Editing a minibinder against a bacterial response regulator

The target is a bacterial response regulator transcription factor.

Target sequence: MIEGGLPARKRRQGERAAPEHGSLHPGSSRSRTTAAVEGPAPSVRVLLADPQTVVRQGLRRILATDQAIEIVGETGDGRSAVEMAERLQPDVVVMDVALPELNGIDATRWIVERTKRTKVLILTTVTDDMAVRRGLKAGASGYLLKAAEDLDLLKAVKAIARGASSFSPVVSQMLLRGYLGNKGGRSVEDDLALLTDREREVLRHIAEGKVNKEIAAELSISANTVETHRKRIMEKLDLHNTAALVRFAMRKRIVT

Starting binder, the first baseline: SSKNMSKKEKLDKEFQKLVEKFLKKARKNIEKGKPTNSDRHQLEFLAKNFDDPEAKELLELIQ

A model of the two together, with the target as the first chain:
Amino acid sequence: MIEGGLPARKRRQGERAAPEHGSLHPGSSRSRTTAAVEGPAPSVRVLLADPQTVVRQGLRRILATDQAIEIVGETGDGRSAVEMAERLQPDVVVMDVALPELNGIDATRWIVERTKRTKVLILTTVTDDMAVRRGLKAGASGYLLKAAEDLDLLKAVKAIARGASSFSPVVSQMLLRGYLGNKGGRSVEDDLALLTDREREVLRHIAEGKVNKEIAAELSISANTVETHRKRIMEKLDLHNTAALVRFAMRKRIVT
Amino acid sequence: SSKNMSKKEKLDKEFQKLVEKFLKKARKNIEKGKPTNSDRHQLEFLAKNFDDPEAKELLELIQ
């Protein structure tokens, strides 16, 4: 089969000459299609928005150590962050809250509203409960603390680009306490009844902080199928962004 | 090399110069008894993410 049958047709149409392709030939013709199959994965395009020059340049250097990440721009203020996100359409914006000209929470809201695919990762020293809640309500896909001992920016950026969320433990605890104190868990059981068994499994892995690829591996399905399940979960539960999905998943984790 | 340095080497050199300039400013502010919150945060970032020994020293002086 591999050596099957191209040249024989040409002979019939054309009258002619020397025998077909010899059985001995360079292996080059057999390997010509490899480049078409194994193209490089697209890099994650990142915009940095941080007001402190040392921090911003240090973050740039950290991100530059990973070939899967491309820094497409940087800025020190929130208004420029919105304008650059609209123009550059990055995959991820790494956003500090304490930006001049437009604070990072408002900048997050504008970016999420004005772009189709850009995700925002908040990376900041600001840890008060109101800032965390406002940042997530604005649509941030993650909230990390610069001082956290377990901070892994490269992992977080790649995870958020793939549709996961990322939170420092202190932030996760704040979300959990705020959720339990405000509402209780009574509607969770009714909402879970709307989901298929597979969708519940996906939701459980989301609560564990896994990205689409990790969920796909655990469930032996494609990452595209995982994304379809996430979309269906969000539609069924009337959830409008990833932060809302993660908040719901964390509430379910506590109830179950 | 014909260009002196690769793009990565230029980025590293630019960062090193920036850090040196910042550390001089932060030390001066500490010696005047007026370290800022911004200086503290940047020192913490350098100490944690780059293991910078002078940043660690200066943080001890702020305590």

All structures and binding effects described here are computed predictions, not experimental measurements.

1. Problem: How do the binder edits L11F and F45H affect the baseline? Solution: Predicted binding is greatly reduced, so both are dropped. In the baseline, L11 on helix 1 rests against target R60, and F45 on helix 2 covers target V55, G58 and L59. Polar histidine probably suits that nonpolar patch poorly, but the variant cannot be placed reliably, and either edit could be responsible.

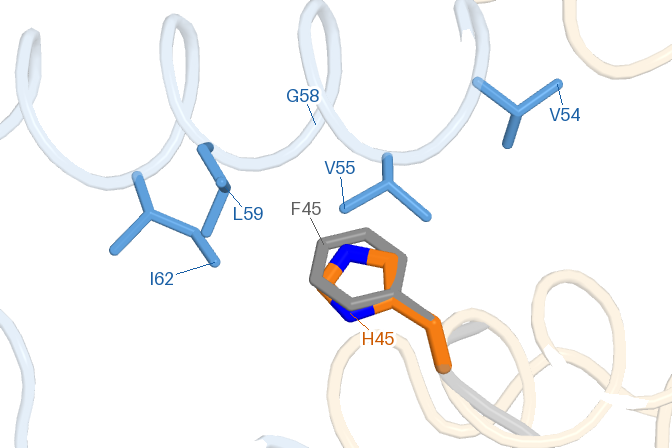
F45H overlaid on the earlier pose near target V55, G58 and L59, with the old side chain gray, the new one orange and target residues blue. Each close-up shows one of several predicted models, with close polar atoms joined by dashes; the text counts only contacts that most of the models share.

2. Problem: What follows from L18F, F22A, Q42R and F45R? Solution: The set is computed to be highly unfavorable and is discarded. Binder L18, F22 and Q42 originally surround target V54, with Q42 hydrogen bonding to its backbone. No dependable pose emerges, but shrinking F22 and bringing charged arginines to a nonpolar surface plausibly spoil the fit.

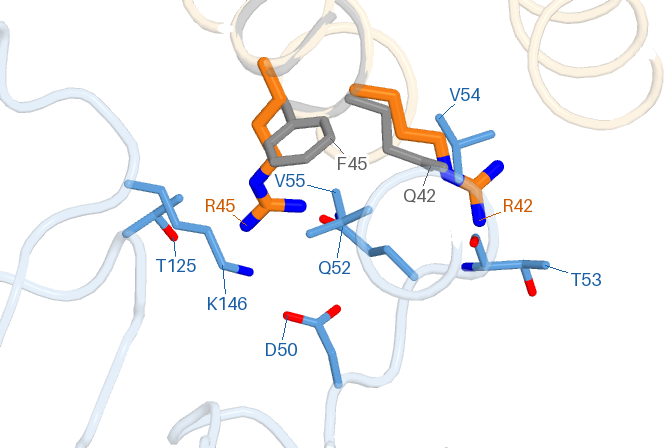
F45R and Q42R overlaid on the earlier pose near target Q52, V54 and V55.

3. Problem: How does a variant with L11I and F15Q fare? Solution: The modelled interaction gets much weaker, and the baseline stands. Binder I11 loses the contact with target R60. Binder Q15 still reaches target Q57 and R61, but no longer G58. Glycine leaves a hollow on a helix surface, which a nonpolar side chain may fill better than glutamine.

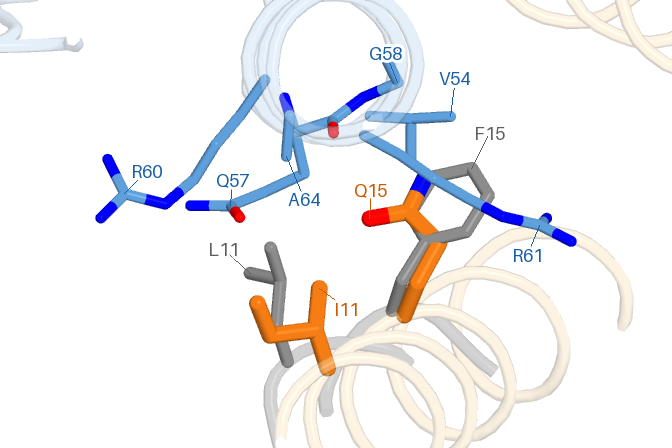
F15Q and L11I beside target Q57, G58, R60 and R61.

4. Problem: What do K8V and P35A do? Solution: They are predicted to be beneficial, and both enter the baseline. Binder K8 has no lasting partner, whereas V8 nestles against target A64 and T65, probably extending the nonpolar face of helix 1. Binder loop position 35 stays clear of the target, though an indirect contribution is possible.

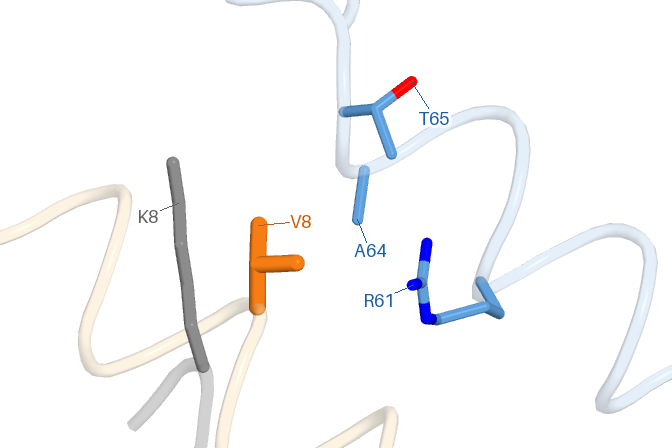
K8V beside target R61, A64 and T65.

5. Problem: What is the effect of Q42D, F45Y, L46Q and F50W? Solution: Predicted binding is sharply reduced, and none is kept. These helix 2 positions originally line the target from Q52 to I62, with binder L46 on target V54 and binder F50 on target G58, R61 and I62. Added polarity and bulk may disrupt this packing, although the variant's placement is too uncertain to tell.

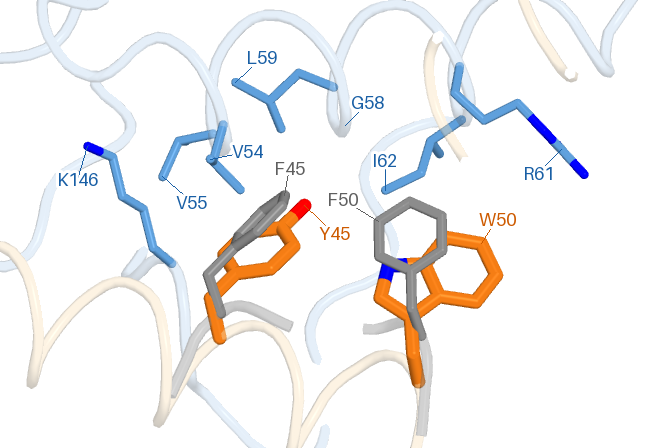
F45Y and F50W overlaid on the earlier pose near target V55, G58, L59, R61 and I62.

6. Problem: How do S38Y, F45Y, K48M and N49Y compare with the baseline? Solution: They are predicted to be strongly deleterious and are set aside. In the baseline, binder S38 hydrogen bonds to target Q52, binder K48 forms a salt bridge with target E149, and binder N49 bonds to the target K146 backbone. Methionine cannot keep the salt bridge and the tyrosines may crowd the interface, but no reliable pose confirms a cause.

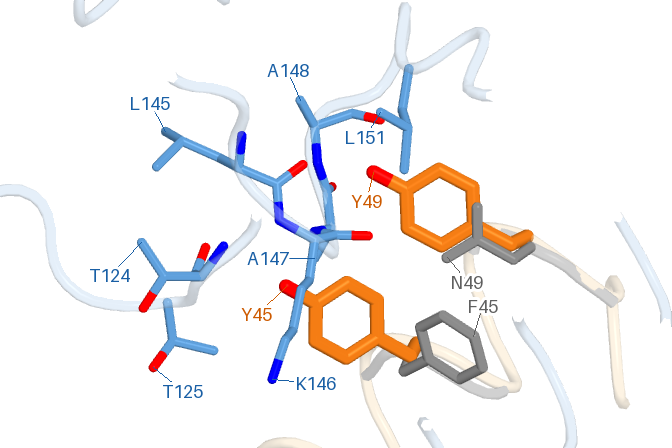
F45Y and N49Y overlaid on the earlier pose near target K146, A147 and L151.

7. Problem: What happens with N37I, R40I, H41Q and D52N? Solution: The modelled interaction gets stronger, making this variant the baseline. Binder H41 simply leans on target T125, while Q41 keeps that contact and hydrogen bonds to target Q52 and T125. A flexible amide seems well matched to these polar partners. The other edited positions make no lasting target contact, but their share is not isolated.

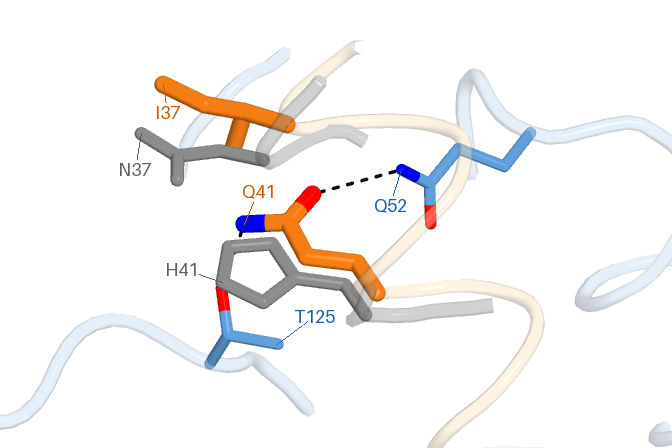
H41Q and N37I with target Q52 and T125.

8. Problem: What comes of N49Y and I62L? Solution: Predicted binding is essentially unchanged, so the baseline stays. Binder Y49 keeps the bond to the target K146 backbone and adds packing against target K146 and L151. However, the pose shifts and binder Q41 loses its packing on target T125, perhaps cancelling the gain. Binder position 62, on helix 3, lies outside the interface.

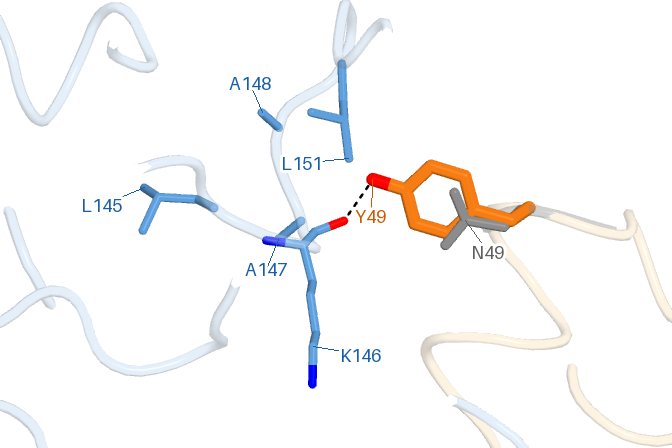
N49Y near target K146 and L151, with the old binder overlaid on the new pose.

9. Problem: How does the combination V8A, L11E, L18V and F50Q fare? Solution: It is predicted to be about neutral and is not adopted. Binder E11 gains a salt bridge with target R60, binder V18 keeps leucine's partners, and binder Q50 trades ring packing for a hydrogen bond to target R61. Binder A8 only grazes target A64 and T65, while binder K48 and N49 lose their polar links. Gains and losses appear to balance.

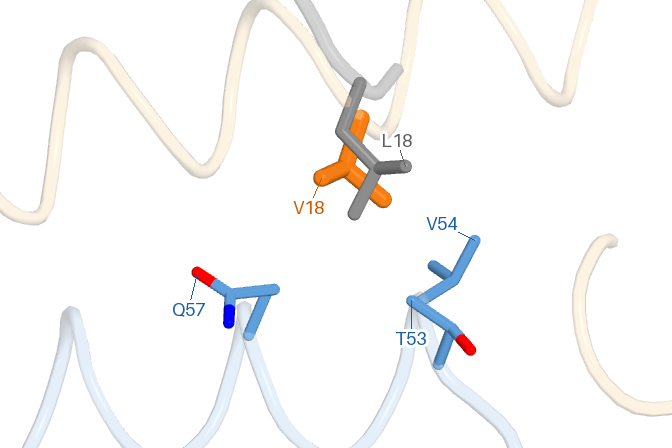
L18V beside target T53, V54 and Q57.

10. Problem: What do N4D and F45Y do? Solution: The pair is computed to be very unfavorable and is dropped. The binder shifts, its residue 4 leaving target Q67 and its residue 45 leaving target V55, G58 and L59. That patch may have no room or partner for tyrosine's hydroxyl, which would fit the earlier F45Y variants, though N4D may also contribute.

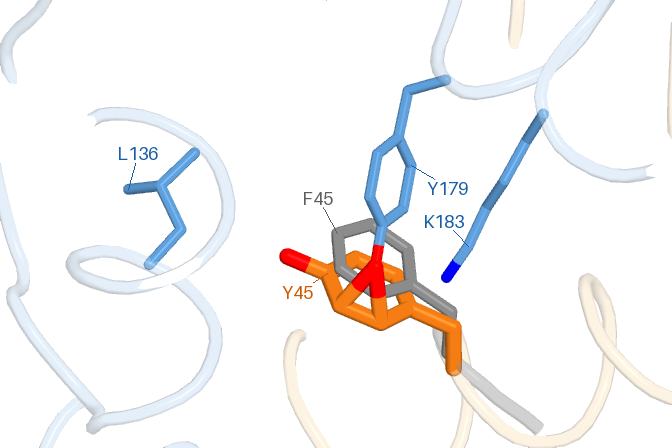
F45Y with target L136, Y179 and K183, the old binder overlaid on the new pose.

11. Problem: What results from Q42S and F50M? Solution: The modelled interaction becomes far weaker, and neither edit is kept. Binder S42 hydrogen bonds to target Q52 but no longer reaches target V54, and binder S38 loses its own bond to target Q52. Binder M50 retains target G58 and I62 but misses R61, which both phenylalanine and glutamine engage. Either site could account for the loss.

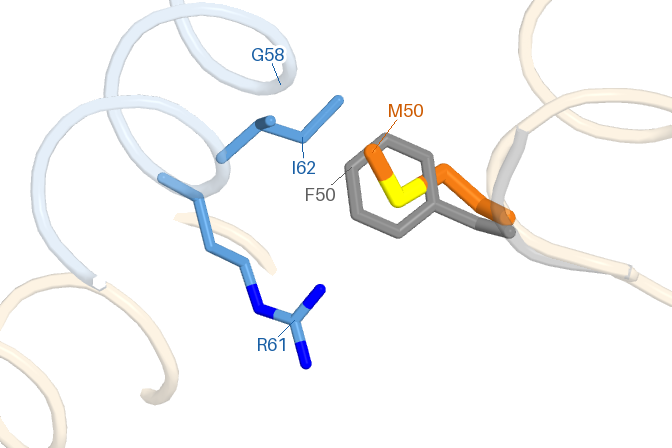
F50M near target G58, R61 and I62, with the old binder overlaid on the new pose.

12. Problem: How do L11A, F15L, E20K and D51G affect the design? Solution: Predicted binding is improved, and all four join the baseline. Where binder L11 only brushes target R60 and A64, A11 meets target R61 and hydrogen bonds through its backbone to target Q57. Binder L15 still covers target Q57, G58 and R61. Binder V8 now reaches target R61, and binder E14 target Q57, suggesting that smaller side chains let helix 1 settle closer. Binder positions 20 and 51 remain out of contact.

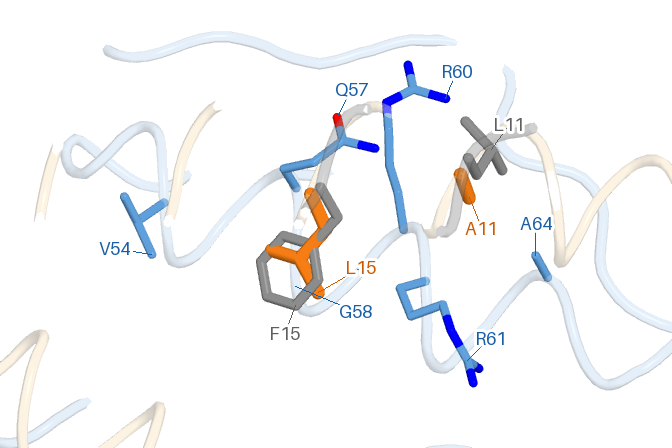
F15L and L11A beside target Q57, G58 and R61.

13. Problem: What is the effect of S2Y and I62L? Solution: The edits are predicted to be roughly neutral, leaving the baseline in place. Neither binder position holds a steady contact with the target before or after.

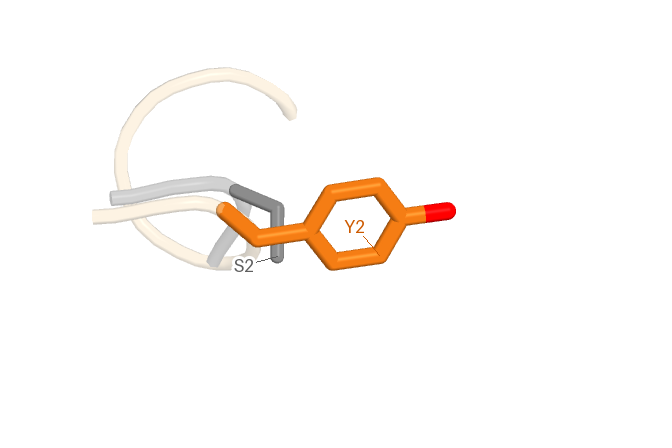
S2Y, with no target residue close enough to draw.

14. Problem: What follows from S38P, E44I, L46R and F50L? Solution: Predicted binding is heavily reduced, and the variant is discarded. It has no trustworthy pose, so the causes are uncertain. Proline cannot supply binder S38's hydroxyl to target Q52 and may distort helix 2, while binder R46 puts a charge where leucine meets target V54. Binder E44 originally only skims target A147.

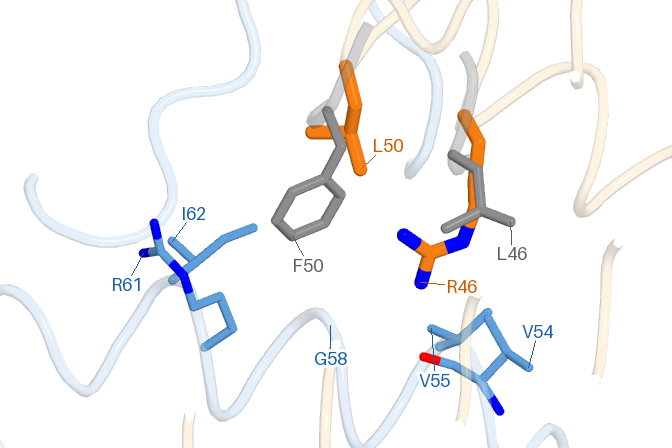
F50L and L46R overlaid on the earlier pose near target V54, G58, R61 and I62.

15. Problem: How does a variant with N4Y, A11S, E14Q and F22W compare? Solution: It is computed to be unfavorable, so the baseline holds. Binder S11 lacks alanine's backbone bond to target Q57, binder Q14 hardly reaches that residue, and binder V8 loses target R61, A64 and T65. Binder Y4 adds packing on target T65, and binder L18 and Q42 join W22 at target V54, but these gains apparently fail to compensate.

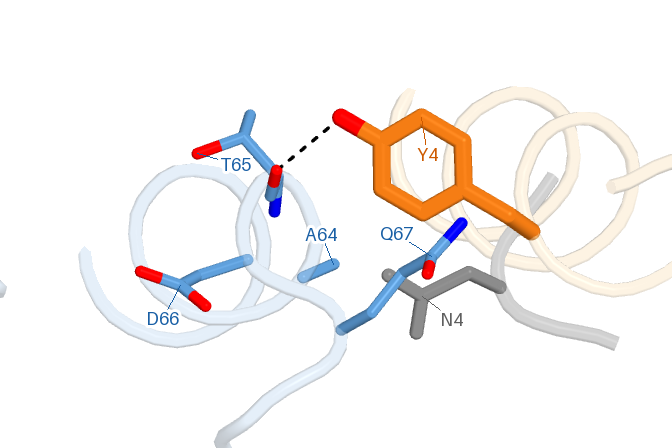
N4Y beside target A64, T65, D66 and Q67.

16. Problem: What happens with S1Q, F22M, Q42L and N49Y? Solution: The set is predicted to be severely deleterious and is not kept. The variant cannot be positioned with confidence. Since N49Y is tolerated in variant 8, likelier causes are the loss of binder Q42's amide beside target Q52 or of binder F22's ring against target V54.

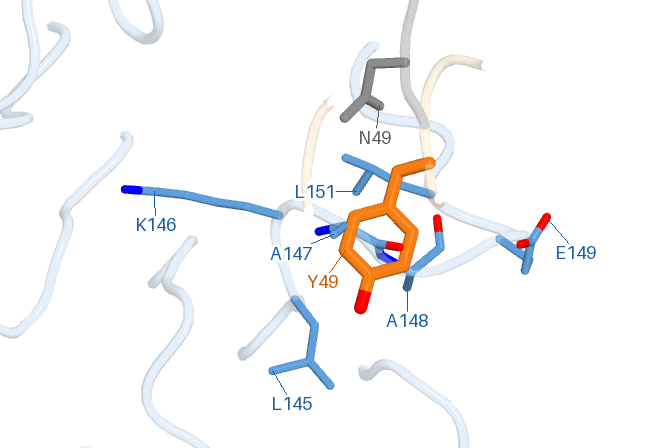
N49Y overlaid on the earlier pose near target K146, E149 and L151.

17. Problem: What do I30V and I62L do? Solution: Predicted binding is about unchanged, and the baseline is retained. Both are conservative swaps at binder positions that have no persistent target contact in either form.

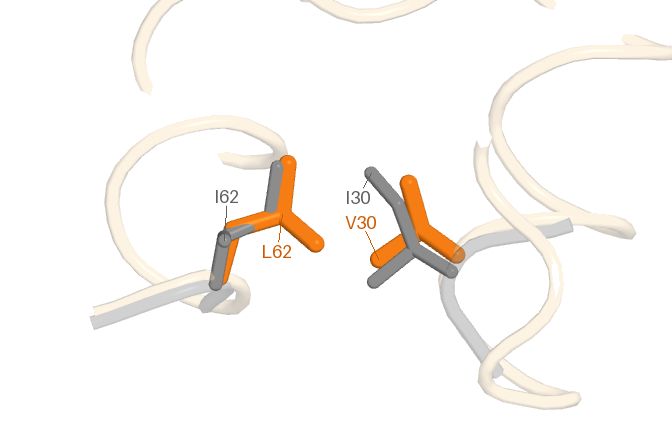
I30V and I62L, with no target residue close enough to draw.

The best design overall is variant 12, which carries K8V, L11A, F15L, E20K, P35A, N37I, R40I, H41Q, D51G and D52N. Its predicted binding is greatly improved over the start, and its interface is modelled with confidence.

Final binder: SSKNMSKVEKADKELQKLVKKFLKKARKNIEKGKATISDIQQLEFLAKNFGNPEAKELLELIQ

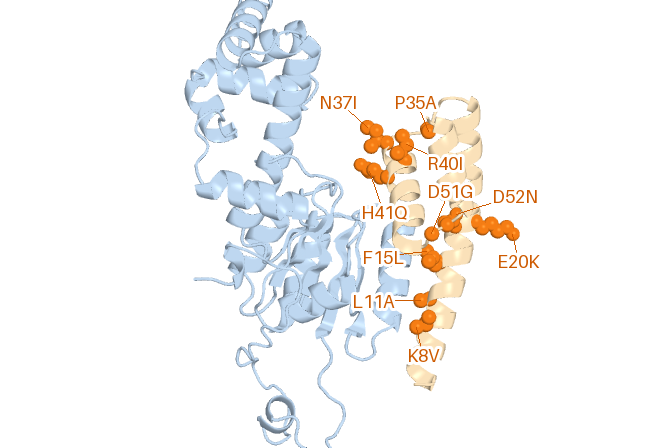
The final complex, with the target pale blue, the binder pale orange and side chains that differ from the start as orange spheres.

The predictions favor a binder that lays nonpolar side chains along the target helix from V54 to I62. Binder L15, F45 and F50 gather around target G58, while binder F22 and L46 cover target V54. On helix 1, compact residues are favored: valine at 8 against target A64 and T65, and alanine at 11 together with leucine at 15. Binder position 18 appears to accept leucine or valine.

Around this core, the predictions favor matched polar partners. Binder S38, Q41 and Q42 meet target Q52, with binder Q41 also bonding to target T125. Binder D12 pairs with target R61, binder K48 with target E149, and binder N4 and N49 with the backbones of target T65 and K146, respectively.

Because every variant combines edits, advice on single positions is an inference. The predictions argue most consistently against replacing binder F45 with histidine, arginine or even tyrosine, and against replacing binder Q42. They also disfavor polar or charged residues at binder positions 15 and 46, and tyrosine or proline at 38.